# Designing a minibinder for a DUF4174 protein

Our target is a DUF4174 domain-containing protein from Rhodobacterales.

Target sequence: MKPILTAVFAGLFALPLTAQEAADTIATVPGPSIFIDGTDVELKQFLWKNRPLIVFADSPDDPRFVQQMELLTKRADELAQRDVVVLTDTDPDARGPLRQRLHPRGFMLVLMVKDGTIYLRKPLPWDVREISRTIDKLPMRQQEIRERRAAPGADKTTGPS

Starting binder: MTEIEATIEEMREHGKSEATVRAYIQQMAEMGMMEDMPDYTEEERERPRQAAELYEKLERADQ

Co-folded model of the target and the binder:
Amino acid sequence: MKPILTAVFAGLFALPLTAQEAADTIATVPGPSIFIDGTDVELKQFLWKNRPLIVFADSPDDPRFVQQMELLTKRADELAQRDVVVLTDTDPDARGPLRQRLHPRGFMLVLMVKDGTIYLRKPLPWDVREISRTIDKLPMRQQEIRERRAAPGADKTTGPS
Amino acid sequence: MTEIEATIEEMREHGKSEATVRAYIQQMAEMGMMEDMPDYTEEERERPRQAAELYEKLERADQ
């Protein structure tokens, strides 16, 4: 029986284990994962910390969902630099809190600002460069960049922690 | 206390600088002027409107 890793650190490297019988034991290099199951999530935990990017689809096999997740995964560090968290919901039958608020039809992206206000809706996959550019135009994002430049180690231009 | 004022106090409790608070007010004011606003709750519609009024006052004060 293979161990199943479901921790927030999914996608991290793990040392090989000979734990054929081991429970949920895959240990990975520690690091934040921005990908979270959004089917039963409340947004208050992200308030003033993160910009939720919610990815809705009717199933995990929707070609647009698969494409979107590939795009996001390849450039997750750019999203993390902008405090993005990716919340996925491919189970419309669960009627989770985000679906009840946002009423998606089929594939839909929703980008929120840090107070949970909806900024944009997109019905098609969205490239991370375009997502990043859109966020970088926000006054709060511009201020975050200015504050990082003024802090000790001001030669850093990467996203916040 | 208005909705925007309550939100500003919440930001301060989360350690946001006054410059960041000002940037938030500007951001919400700009979003409130969008022609096609998202599906906001009634409470969510209050903040953008109030932010537009407050941002205008802040701009005048900087003159």

Every structure and outcome here is a model prediction, so experiments might tell a different story.

## Around target P139 and W48

We begin with Q26W and P38L. Binder Q26 rests on target P139, while P38, in a loop, grazes target I118 and Y119. In summary, the prediction is a setback. W26 stays on P139 and L38 packs against Y119, but binder Y40 loses its packing on target T117, and binder E44 its salt bridge to target R101. Perhaps the larger side chains shift how the binder sits.

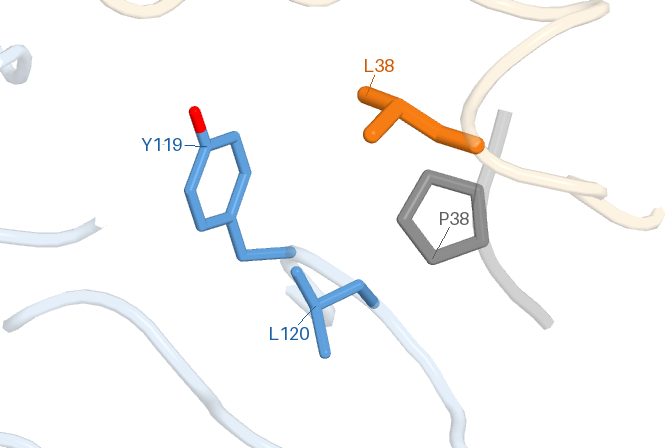
P38L near target Y119 and L120, with the old binder laid onto the new pose; old side chains are gray, new ones orange and target residues blue. These views use one predicted model apiece and draw its polar contacts as dashes; the description keeps to bonds found in a majority of the models.

Back at the start, take H14F and Y55W. H14, in helix 1, lies against target W48; Y55, in helix 3, has no steady contact. With these changes, the binder is predicted to bind more strongly, and it becomes the current lead. F14 keeps the packing, and binder E10 gains a hydrogen bond to W48. Phenylalanine plausibly suits the indole ring better than polar histidine does, though W55, still off the target, could help indirectly.

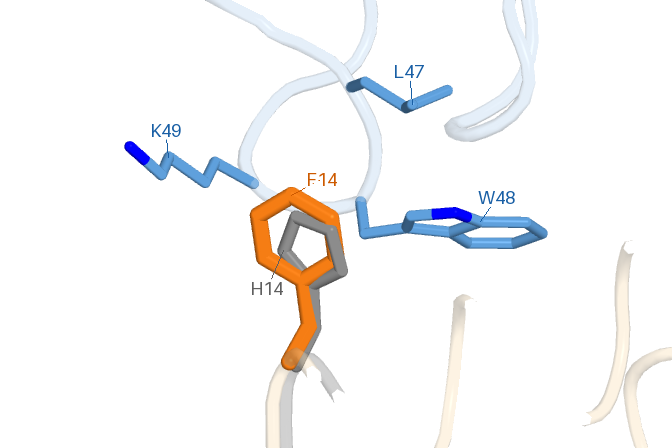
H14F beside target L47, W48 and K49.

Next come K16R and Q26Y. Loop residue K16 leans on target W48 and hydrogen-bonds to its backbone; Q26 touches target P139. The predicted effect on binding is detrimental. R16 keeps the hydrogen bond and, like lysine, sits near the positive target K114, but loses the packing. Y26 stays on P139 while binder A23 leaves target M140. Either loss could matter.

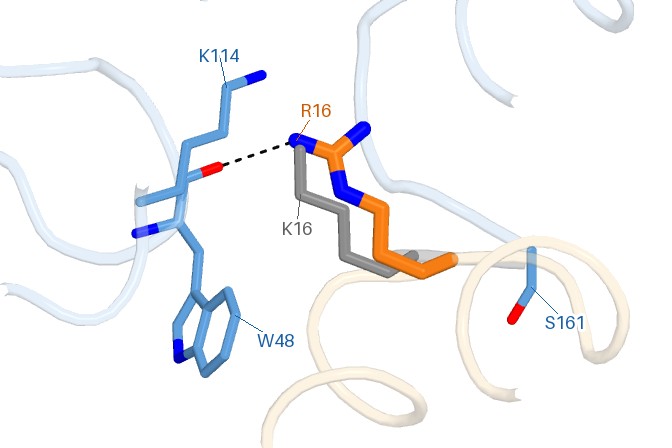
K16R with target W48, K114 and S161.

Now consider M11W and M28L. M11 packs against target W48, and M28, in helix 2, brushes target D115 and T117. The computed verdict is a large setback. W11 touches target W48 and P160, and L28 meets T117, but binder E10 loses its hydrogen bond and binder A19 leaves target Q143. Tryptophan may be too bulky for the cluster around W48.

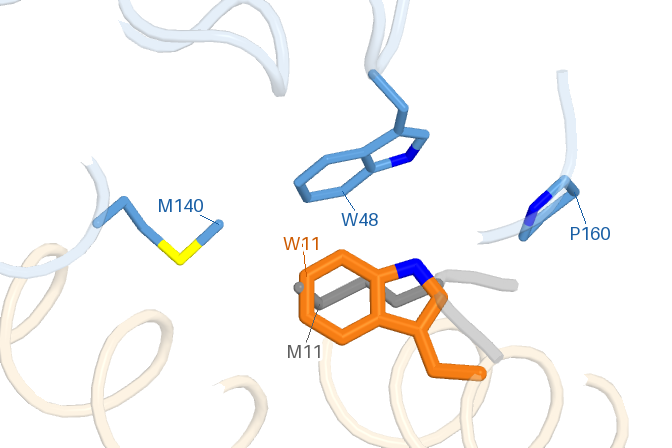
M11W among target W48, M140 and P160.

## Along target D115 to R121, and back to W48

This variant combines F14H, Y40F, E44D and E59L. F14 covers target W48, and loop residue Y40 touches target T117 and hydrogen-bonds to the backbone of target I118. Neither helix 3 glutamate has a steady contact in the current lead. Changed this way, the binder is expected to bind less strongly. H14 slips off W48, and L59 makes no contact. F40 packs against target I118 and R121, and D44 forms a salt bridge with R121. Those gains may not repay the lost W48 packing and tyrosine hydrogen bond.

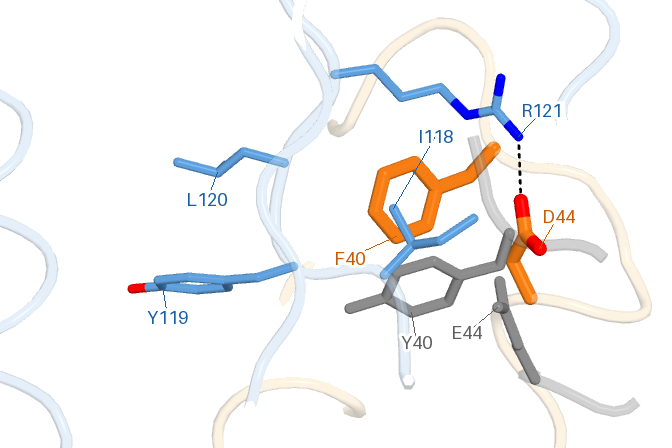
Y40F and E44D along target I118 to R121, with the old binder laid onto the new pose.

What about M34Q with E59L? Loop residue M34 lies on target Y119, and E59 has no steady partner. The modelled effect is neutral, so we keep the current lead. Q34 only skims Y119, while binder E10 and M28 pick up packing on target L47 and T117, respectively, which may compensate.

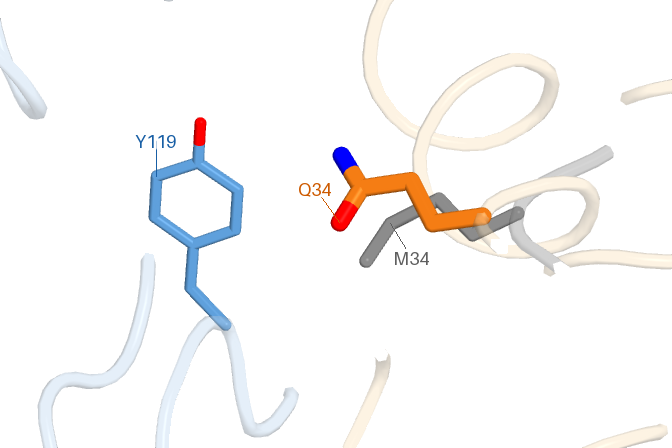
M34Q next to target Y119.

We turn to P38V and R47K. In the current lead, P38 rests on target I118, and R47, in helix 3, forms a salt bridge with target D115. In short, the prediction is a neutral change. V38 loses its contact, while K47 preserves the bridge, suggesting that either positive side chain can serve.

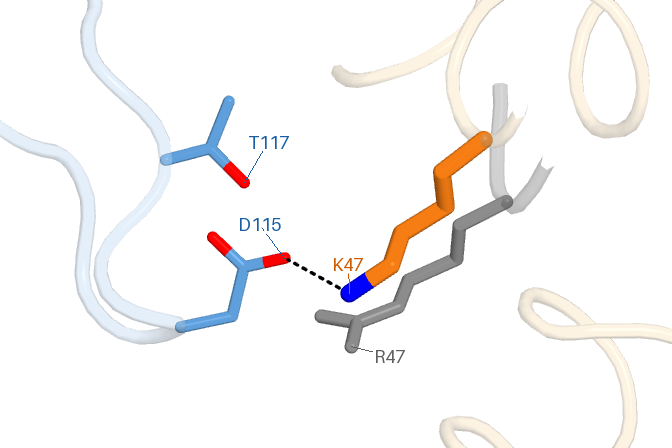
R47K with target D115 and T117.

Then we have F14L and E44A. F14 sits on target W48, while E44 has no stable contact. With this pair, the binder should bind about as strongly, according to the prediction, and the current lead stays. L14 still covers W48, although binder E10 and K16 lose their hydrogen bonds to it. Hydrophobic packing may matter more here than an aromatic ring.

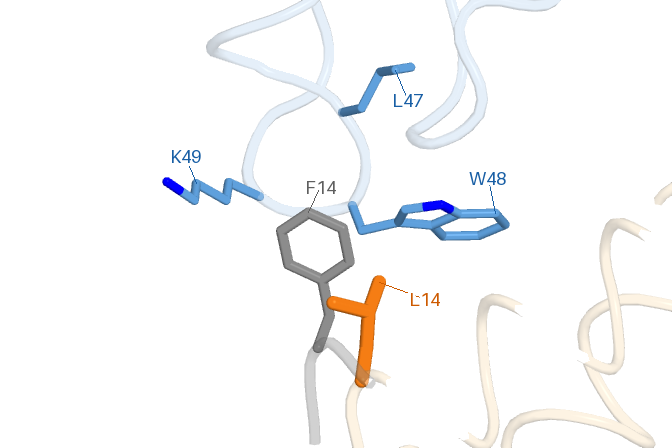
F14L beside target L47, W48 and K49.

## Between target W48 and M140

Take G15H with Y24I. Loop residue G15 has no steady contact, but Y24, in helix 2, touches target W48, D115 and M140 and hydrogen-bonds to D115. The predicted effect is severely detrimental. The binder cannot be placed reliably, so we have no new contacts to read. Isoleucine lacks tyrosine's reach and hydroxyl, and the loop may also need glycine's flexibility.

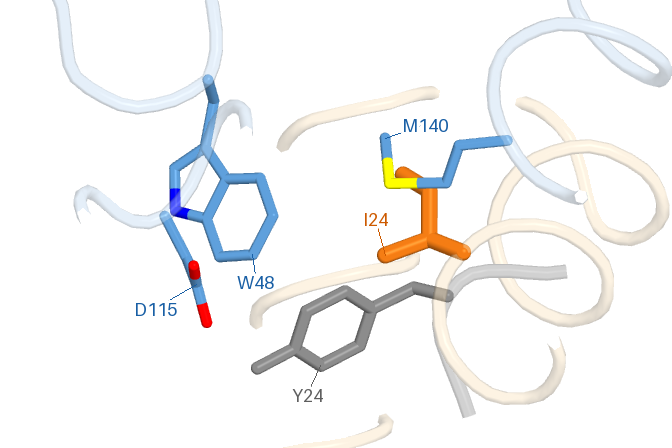
Y24I among target W48, D115 and M140, with the variant laid onto the earlier pose.

Now we combine Q27L, M28F, E30I and P38Y. Q27, in helix 2, lies across target L138, P139 and M140, hydrogen-bonding to the M140 backbone. M28 grazes target D115 and T117, E30 grazes P139, and P38 touches target I118. Our computed summary is a major setback. No dependable binding arrangement emerges. Leucine's side chain cannot make that hydrogen bond, but any of these changes could contribute.

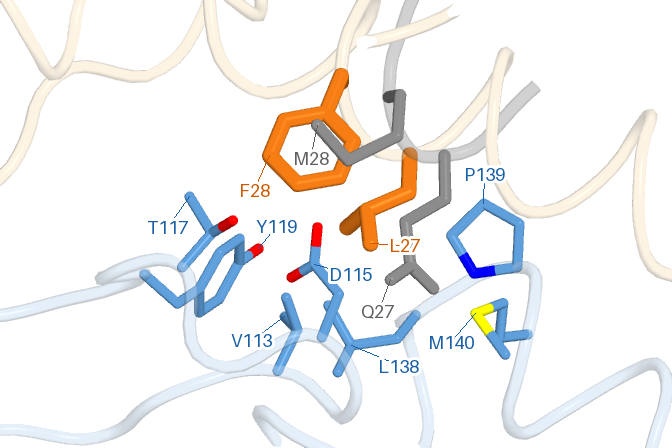
Q27L and M28F near target D115, T117 and L138 to M140.

Next are E10D and D39S. E10 packs against and hydrogen-bonds to target W48; loop residue D39 just reaches target R121. If we make these changes, predicted binding is far weaker. The binder's position becomes uncertain. Aspartate is shorter and less suited to helices than glutamate, but the contacts don't explain so large a drop.

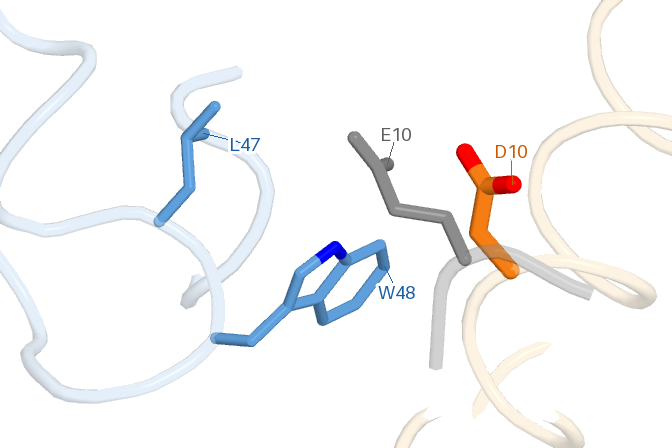
E10D beside target L47 and W48.

Consider M11S with Q27L. M11 lies against target W48, and Q27 engages target L138 to M140. The modelled effect is strongly detrimental. Again, we get no trustworthy placement. Serine offers little hydrophobic surface and leucine no polar group, so both patches may weaken together.

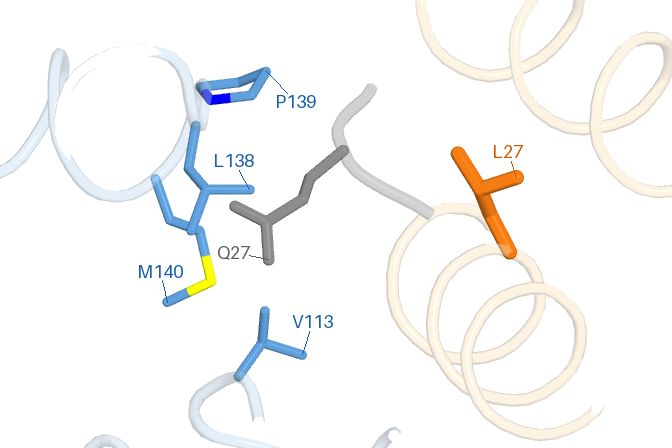
Q27L near target V113 and L138 to M140, with the variant laid onto the earlier pose.

This variant carries E10L, F14M, Y24Q and E30G. E10, F14 and Y24 all touch target W48, Y24 also reaches target D115 and M140, and E30 skims target P139. Taken together, they are a predicted setback. M14 holds on to W48, L10 hardly reaches it, and G30 makes no contact. Q24 still touches W48 and M140 and hydrogen-bonds to D115, but no longer packs against that aspartate. Thinner packing, or glycine loosening helix 2, may be responsible.

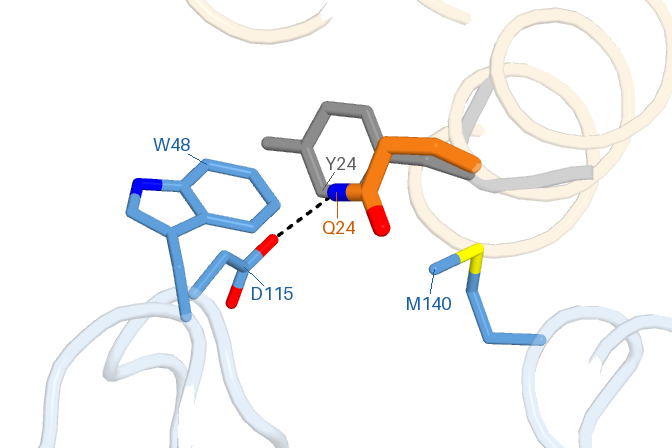
Y24Q among target W48, D115 and M140.

## The target's Y119 strand and P139 helix

Now take I4L, M34R, D39P and E59K. M34 rests on target Y119 and D39 brushes target R121; I4 and E59 have no steady contacts. With this set, the binder is predicted to bind more strongly, giving us a new current lead. R34 keeps the packing and adds a hydrogen bond to the Y119 backbone, while binder F14 gains target K49. L4, P39 and K59 stay off the target, so arginine is a plausible contributor, though it is never tested alone.

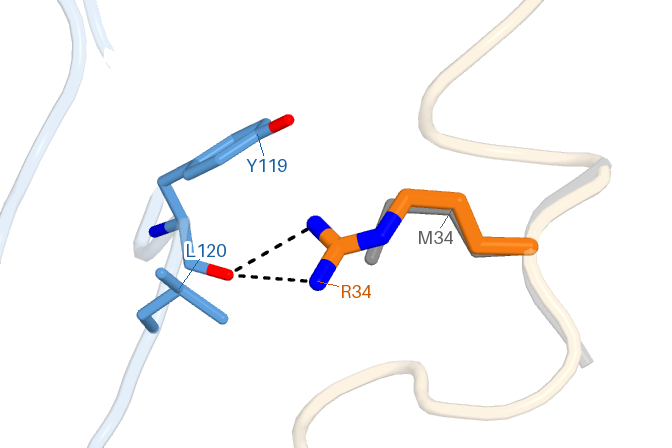
M34R beside target Y119 and L120.

From there, we try R34E and Y40F. R34 packs against target Y119, Y40 against target T117 and I118, and they hydrogen-bond to the Y119 and I118 backbones, respectively. The computed effect is very detrimental. E34 loses contact, and F40 only grazes I118. Neither side chain can ordinarily donate a hydrogen bond, which probably leaves the target's backbone here without partners.

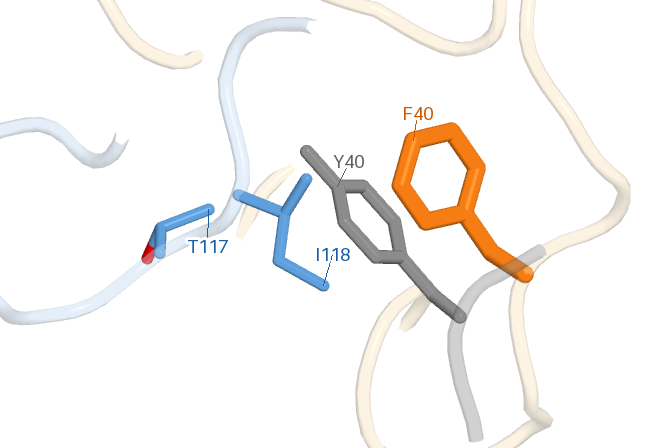
Y40F near target T117 and I118.

We move to Q27E and P48M. Q27 spans target L138 to M140 and hydrogen-bonds to the M140 backbone; binder P48, in helix 3, has no steady contact. In summary, the prediction is an improvement, and we keep both changes. E27 preserves glutamine's contacts, M48 lightly touches target T117, and binder M28 settles against target D115. A negative charge may suit the start of this target helix, and removing proline may steady helix 3, but we cannot separate the two.

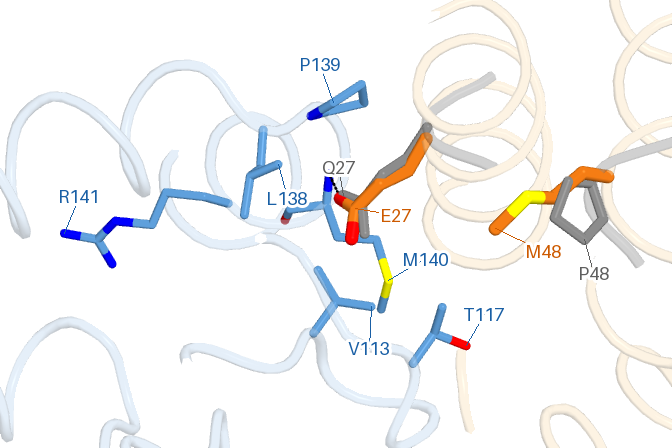
Q27E and P48M with target V113, T117 and L138 to R141.

## The interface as a whole

That variant is our best overall, predicted to be far better than the start. It carries I4L, H14F, Q27E, M34R, D39P, P48M, Y55W and E59K.

Final binder: MTELEATIEEMREFGKSEATVRAYIQEMAEMGMREDMPPYTEEERERMRQAAELWEKLKRADQ

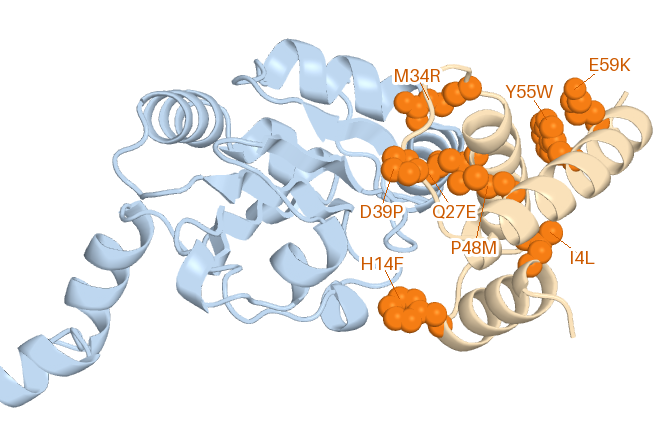
The final complex, with the target pale blue, the binder pale orange and side chains that differ from the start as orange spheres.

So what does this target want? The predictions favor surrounding target W48 with binder T7, E10, M11, K16 and a hydrophobic residue at 14, such as phenylalanine or leucine. Binder Y24 links that cluster to target D115 and M140, and a positive side chain at 47 pairs with D115. Binder S17 and T20 hydrogen-bond to target E147, and binder A23 and M31 add packing, though none of these four is varied.

The predictions also favor side chains that hydrogen-bond to the target's backbone: glutamate or glutamine at 27, arginine at 34 and tyrosine at 40. They lean against removing those polar groups, shortening E10, replacing Y24, putting very large or small residues at 11, or placing aromatics at 26. Because every variant combines changes, each of these preferences remains an inference.